# Side-chain swaps in a nanobody designed against a hydrogenase maturation protease

The target is a bacterial hydrogenase maturation protease, possibly a single domain of it.

Target sequence: MTSNATPFTVQLRSDGYLVLPVSLAQRFFPADTLLAMPRGNELWLLPTRGPGGGGLLLKQRNPAGDRSVLVREVLHDDGPTGDLPAFWDDERGALRVALVPASSMTTQMTTHSFTDIS

Starting nanobody: QVQLVESGGGLVQTGGSLRLSCAASGRTGSLVLMGWFRQAPGKEREFVSSIILILDEPFYANSVKGRFTISRDNAKNTVYLQMNSLKAEDTAVYYCAAAKIFRMYYYRPKHYDYWGQGTQVTVSS

The predicted pose of the binder on its target:
Amino acid sequence: MTSNATPFTVQLRSDGYLVLPVSLAQRFFPADTLLAMPRGNELWLLPTRGPGGGGLLLKQRNPAGDRSVLVREVLHDDGPTGDLPAFWDDERGALRVALVPASSMTTQMTTHSFTDIS
Amino acid sequence: QVQLVESGGGLVQTGGSLRLSCAASGRTGSLVLMGWFRQAPGKEREFVSSIILILDEPFYANSVKGRFTISRDNAKNTVYLQMNSLKAEDTAVYYCAAAKIFRMYYYRPKHYDYWGQGTQVTVSS
Repeated sequence: MTSNATPFTVQLRSDGYLVLPVSLAQRFFPADTLLAMPRGNELWLLPTRGPGGGGLLLKQRNPAGDRSVLVREVLHDDGPTGDLPAFWDDERGALRVALVPASSMTTQMTTHSFTDIS
Repeated sequence: QVQLVESGGGLVQTGGSLRLSCAASGRTGSLVLMGWFRQAPGKEREFVSSIILILDEPFYANSVKGRFTISRDNAKNTVYLQMNSLKAEDTAVYYCAAAKIFRMYYYRPKHYDYWGQGTQVTVSS
């Protein structure tokens, strides 16, 4: 995990919704759409061009303006939930969410995880 | 709203090479994933390869890994499949496919929104 700043916190709910605080969503996903994909022990979120384009739609979840997006089809069903650390990778243009339980924040990330099943 | 046109199919001998192209037109900015499936006579359409366009991140079926390479030309909305060391088992109609959403089971045809009409690849001894 590489970061130039204090990590953000996002919430992955057990029902498969990822919740982004309003300040984070407005800063990095101003068009309210994103590509979500797993990479190793991380979930990568990349902003896309907005409605009518590709990616998943962020929906407002509360009066404060927090956003949510259903990521169930992007992740294994048995992954961690709850509050997860995230950092913005400016070089890659991605919010990188660590898929580790809060109690296991020292879990190492595996770098060779792309395996296709035919 | 998106059209996919394959080209580059043909007849080739075992051990030979072909390069397939898939040109996308229309509302291509909506696409996040493009790839290739193939269907041999009497068989189900099967996954070959796909690429996440914004990251150039490729995926391959185990049967083609090491022999096939997927790539794209960012300027032309075109995806390529370089097929080397071709075998008789690679004989099939190859279909370009594209999706507006990435799903973990990217190898399932139902997760792709747009399809080309296919190009025949025949590998003979």

The site on the target comprises a strand surface (Leu35 to Arg39, Trp44, Leu46, Pro47), a glycine-rich loop (Thr48 to Leu56) and a second loop (Arg72 to His76). Numbering is sequential along each chain, and residues below belong to the nanobody unless assigned to the target. All structures and binding effects are computed with a model rather than measured.

## Loop contacts with the target's strands and glycines

Ile54Pro + Phe102Leu is predicted to bind far more weakly than the starting design. Originally, Ile54 in CDR2 rests on target Leu46, and Phe102 in CDR3 covers target Met37 and Pro38. The mutant cannot be placed reliably. Proline may distort CDR2, and leucine may cover the strand less well than a flat ring, but the effects are not separable.

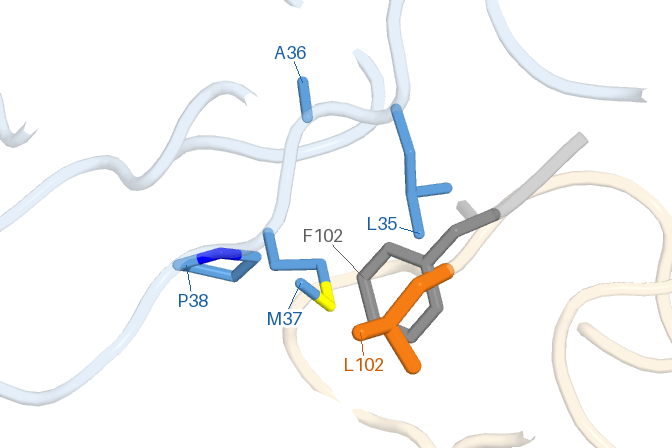
Phe102Leu beside target Leu35 to Pro38, with the old side chain gray, the new one orange and target residues blue. Throughout, dashed lines are the polar contacts of just the one model drawn; the text counts only contacts that most of the models share.

With Ser30Gln + Ile52Asn, the modelled interface deteriorates sharply. Ser30 in CDR1 lies against target Gly53 and Ile52 in CDR2 against target Met37, whereas the mutant has no well-defined binding mode. Glutamine may crowd the glycine loop, and polar asparagine is plausibly a poor partner for methionine.

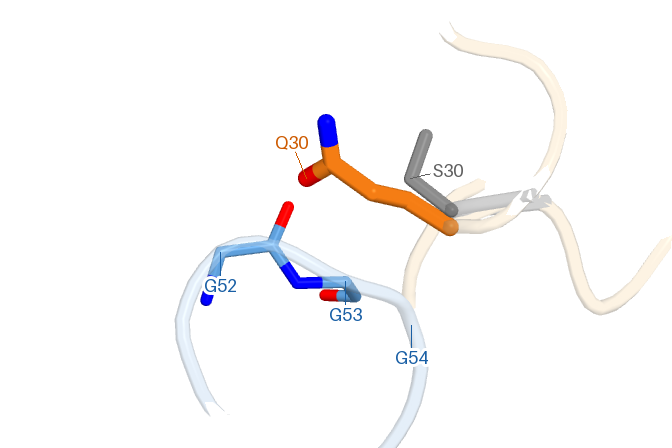
Ser30Gln near target Gly52 to Gly54, with the mutant laid onto the earlier design's pose.

Phe102Met + Tyr106Phe is far less likely to bind, by the model. It removes the ring lying on target Met37 and Pro38, along with the hydroxyl of Tyr106, a CDR3 residue without a persistent target contact. No dependable complex emerges. This again suggests that position 102 prefers a ring, although the lost hydroxyl could also matter.

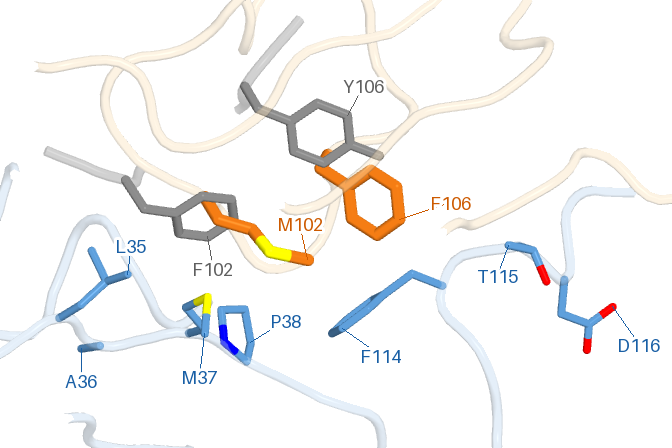
Phe102Met + Tyr106Phe with target Leu35 to Pro38 and Phe114 to Asp116.

Lys100Asn + Tyr106Asn is expected to reduce affinity greatly. Lys100 in CDR3 forms a main-chain hydrogen bond with target Gly55, which asparagine could in principle keep, yet the mutant's placement is uncertain. The contacts do not explain the loss; altered CDR3 shape is one possibility.

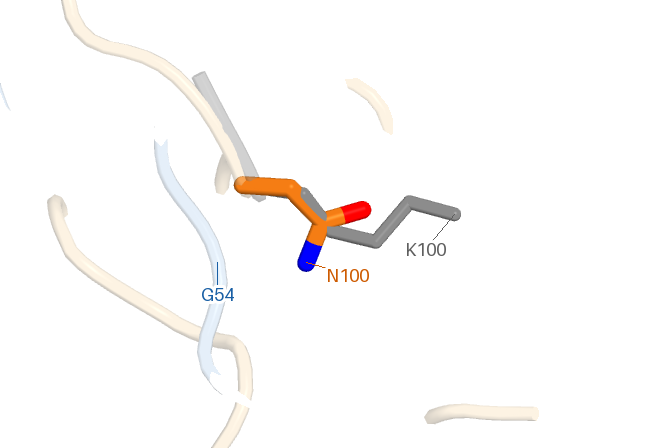
Lys100Asn beside target Gly54.

## Around the glycine-rich loop

Gly29Tyr + Tyr107Gln is predicted to be tolerated, with no clear gain. Gly29 in CDR1 only grazes target Arg49 and Gly54, while tyrosine lies against target Arg49, Gly52 and Gly53 and hydrogen-bonds to that arginine's backbone. Position 107 in CDR3 has no lasting target contact in either form. The added contacts bring no net benefit here, and neither swap is kept.

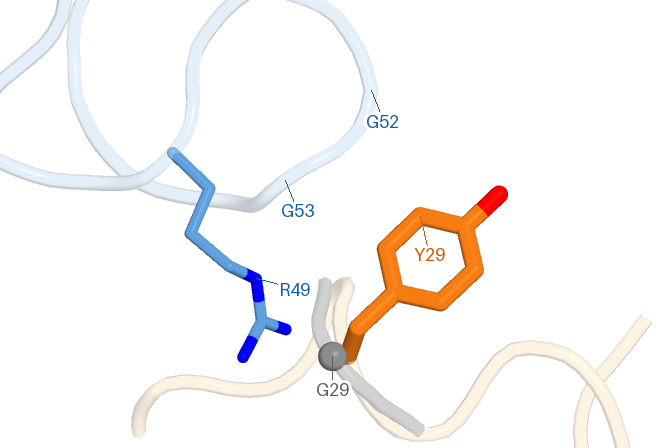
Gly29Tyr with target Arg49, Gly52 and Gly53.

Ser30Thr + Tyr107Phe is predicted to bind more weakly than the starting design, which remains the running best. The contact of residue 30 shifts from target Gly53 to Gly52, while residue 107 remains unengaged. Threonine's extra methyl group may fit poorly so close to the target backbone.

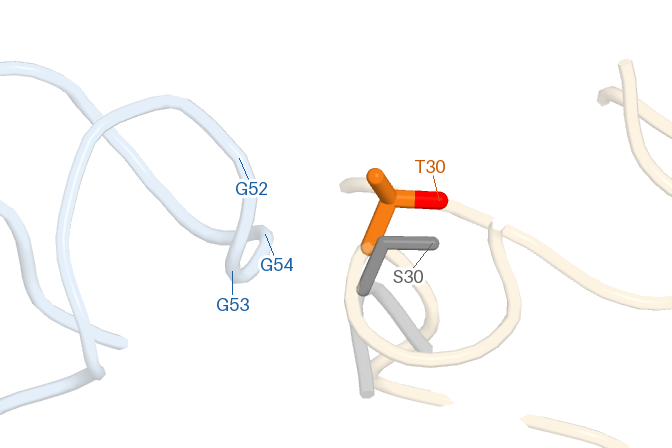
Ser30Thr beside target Gly52 to Gly54.

With Gly29Phe + Val32Ile + Ile54Tyr, the modelled interface improves, and this mutant becomes the running best. Phe29 spreads over target Arg49, Gly52 and Gly53. Ile32 in CDR1 keeps valine's contacts with target Leu35 and Gly54 and adds target Gly55, while Tyr54 trades target Leu46 for Leu35 and Thr48. Elsewhere, Leu55 gains packing against target Met37, and Met104 against target Glu73. Larger side chains plausibly fill space left open by the target's glycines, though no single swap can be credited.

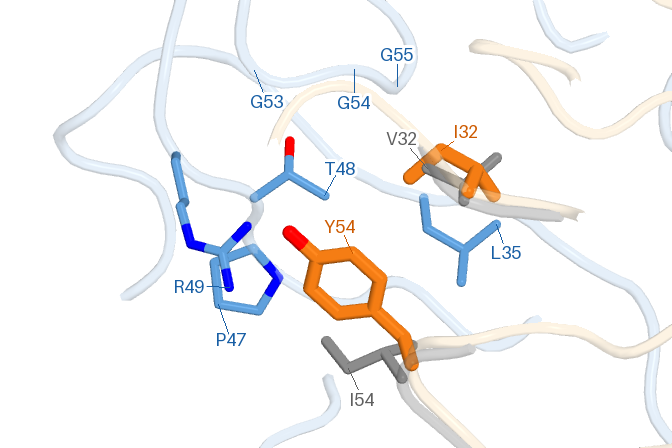
Val32Ile + Ile54Tyr with target Leu35, Pro47 to Arg49 and Gly53 to Gly55.

## CDR2 and CDR3 at the strands and the second loop

Lys100Thr + Met104Lys is expected to enhance affinity, and both swaps are carried forward. Thr100 preserves the main-chain bond to target Gly55. Lys104 in CDR3 retains methionine's backbone bond to target Glu73 and its packing along target Glu73 to His76, and adds hydrogen bonds to the backbone of target Arg72 and Leu75. Phe102 loses a contact with target Leu35. Lysine may suit this loop because its aliphatic stem packs while its amine reaches carbonyl oxygens, but Thr100 could also contribute.

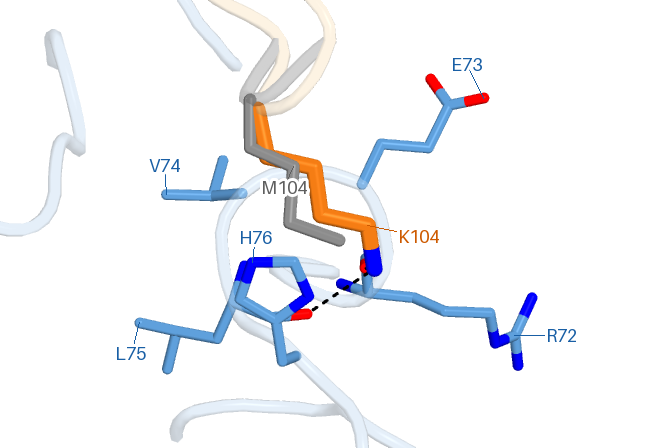
Met104Lys with target Arg72 to His76.

Leu55Val + Glu57Trp + Thr100Asn is predicted to be severely damaging. In CDR2 of the running best, Leu55 nestles against target Arg39, Trp44 and Leu46, and Glu57 forms a salt bridge with that arginine. The mutant finds no reliable position. Valine's shorter reach and the lost charge are plausible causes, as is a disturbance of the bond from residue 100 to target Gly55.

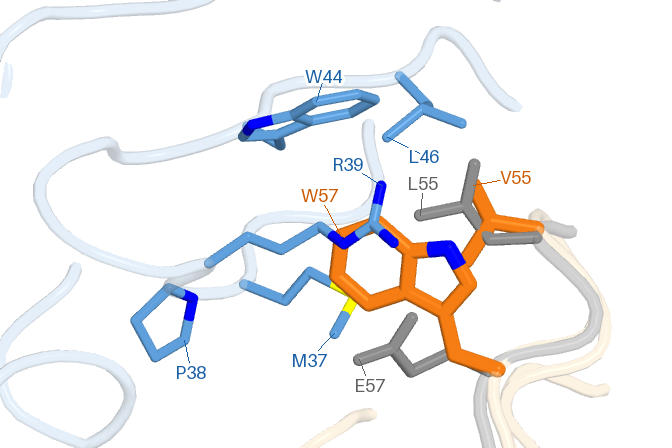
Leu55Val + Glu57Trp near target Met37 to Arg39, Trp44 and Leu46, with the mutant laid onto the earlier design's pose.

Ile52Val + Tyr105Asp is predicted to bind more tightly and becomes the running best. Valine still meets target Met37, while Asp105 in CDR3 gives up tyrosine's contact with target His76. Phe29 regains packing against target Arg49, and Lys104 loses its bond to target Leu75. These changes do not readily account for the gain.

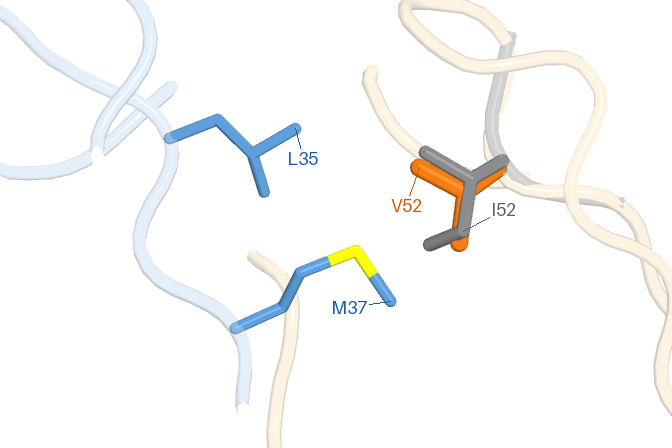
Ile52Val with target Leu35 and Met37, the old binder laid onto the new pose.

Phe102Leu + Arg103Leu + Arg108Asn makes binding much less likely, by the model. Besides removing the ring on target Met37 and Pro38, it replaces Arg103, which lies against target Glu73 and forms a salt bridge with it. Arg108 has no regular target partner. The complex becomes ill-defined, probably through loss of the ring, the charge pair or both.

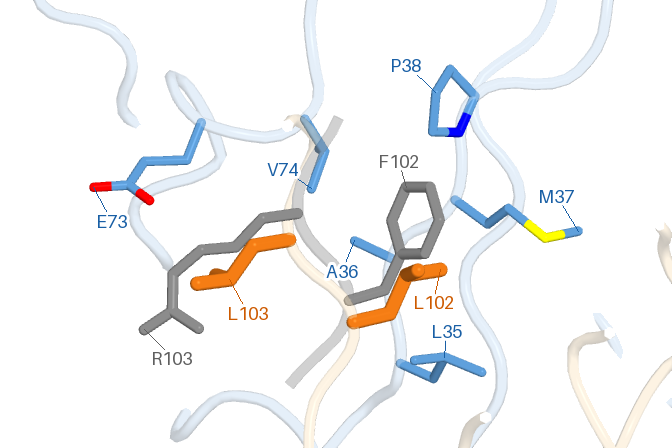
Phe102Leu + Arg103Leu with target Leu35 to Pro38, Glu73 and Val74.

Tyr54Ile + Pro109Glu is expected to reduce affinity. Isoleucine keeps tyrosine's current contacts with target Leu35 and Leu46 but misses target Thr48, while Phe59 gains target Met37. Residue 109 in CDR3 makes no sustained contact either way. The result fits a benefit from tyrosine's reach, although losing proline could also loosen CDR3.

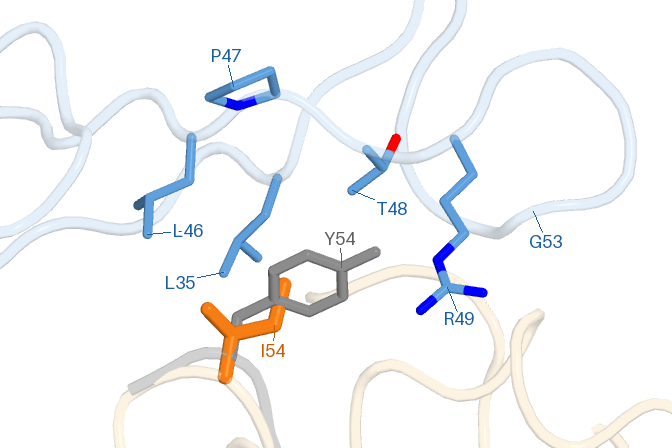
Tyr54Ile with target Leu35, Leu46 to Arg49 and Gly53.

## CDR3 and CDR1 positions

With Tyr106Gly + Tyr107Thr + Pro109Ser, the modelled interface deteriorates greatly. None of these positions steadily touches the target before or after. However, Ser30 loses target Gly53, Leu55 loses target Arg39, and Lys104 loses target Val74 while recovering its bond to target Leu75. The effect appears indirect: the replaced residues may help hold CDR3 in shape.

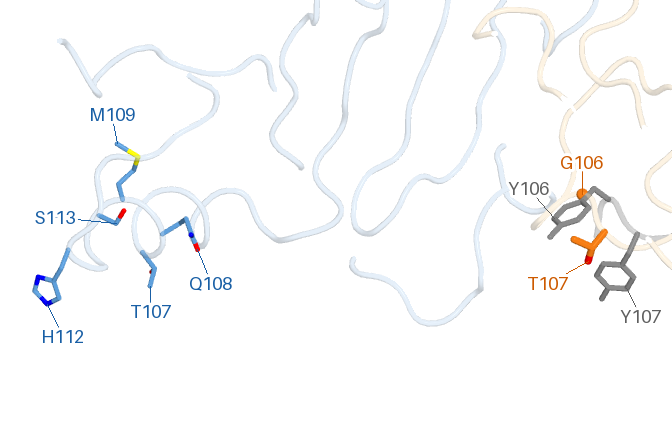
Tyr106Gly + Tyr107Thr with target Thr107 to Met109, His112 and Ser113.

Arg27Ser + Tyr107Phe leaves predicted affinity essentially unchanged and is not kept. Serine drops the hydrogen bond from Arg27 in CDR1 to the backbone of target Gly52, and residue 107 still lacks a consistent partner. Both that bond and the tyrosine hydroxyl seem dispensable, which points to Ser30Thr as the likelier liability in its earlier pairing with Tyr107Phe.

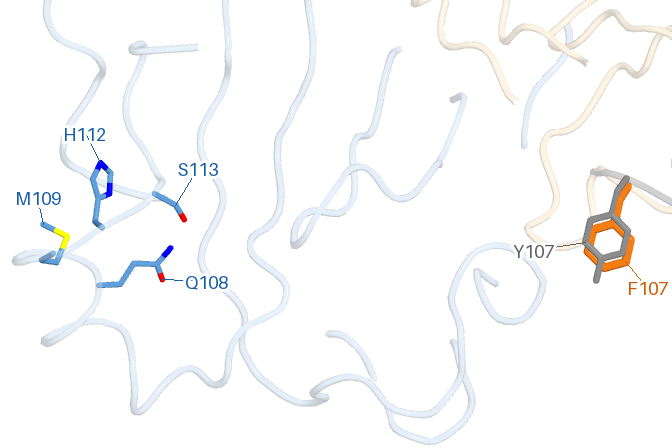
Tyr107Phe with target Gln108, Met109, His112 and Ser113.

Phe29Arg + Ile101Asp is predicted to be highly damaging. Phe29 rests on target Arg49 and Gly53, and Ile101 in CDR3 on target Leu56, whereas the mutant has no trustworthy binding geometry. Arginine may be repelled by target Arg49, and aspartate would be costly to bury against leucine.

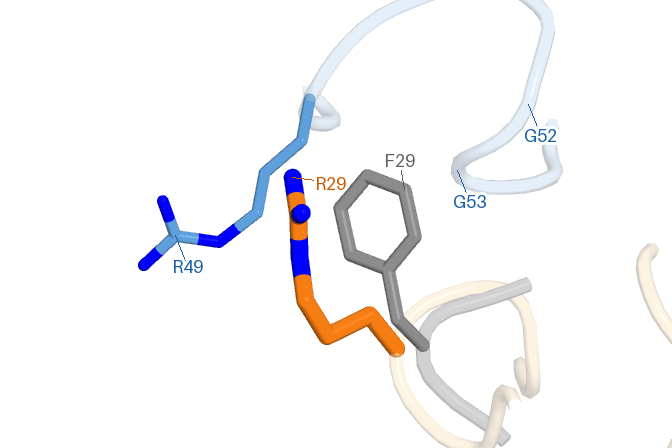
Phe29Arg with target Arg49, Gly52 and Gly53.

## The whole interface

The best design carries Gly29Phe + Val32Ile + Ile52Val + Ile54Tyr + Lys100Thr + Met104Lys + Tyr105Asp. It is predicted to bind far more tightly than the starting nanobody, with a confidently modelled interface.

Final sequence: QVQLVESGGGLVQTGGSLRLSCAASGRTFSLILMGWFRQAPGKEREFVSSIVLYLDEPFYANSVKGRFTISRDNAKNTVYLQMNSLKAEDTAVYYCAAATIFRKDYYRPKHYDYWGQGTQVTVSS

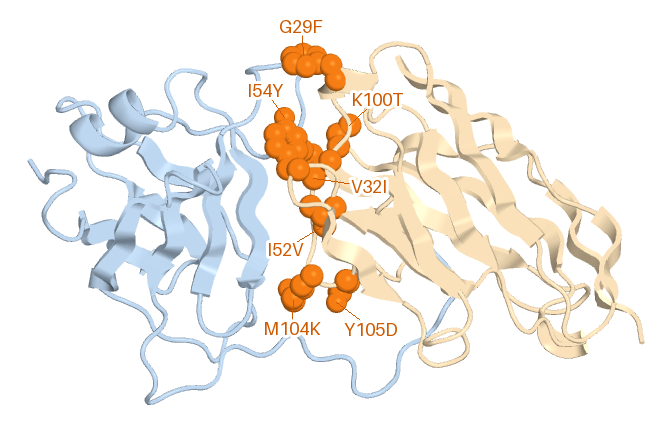
The final complex, with the target pale blue, the nanobody pale orange and side chains that differ from the start as orange spheres.

The predictions favor hydrophobic cover of the target's strands, supplied by Ile32, Val52, Tyr54, Leu55 and an aromatic Phe102. Along the glycine-rich loop, they favor a ring at 29, a small serine at 30, a nonpolar Ile101 and a main-chain bond from residue 100. The preferred charges have specific partners: Glu57 with target Arg39, Arg103 with target Glu73, and Lys104 with the backbone of the target's second loop.

They disfavor mutants that replace Phe102, remove either salt bridge, put polar side chains at 52 or 101, or introduce arginine at 29, proline at 54 or asparagine at 100. Tyr106 and Pro109 also appear worth keeping despite their lack of stable target contacts. Because every mutant combines swaps, these single-position preferences remain inferences.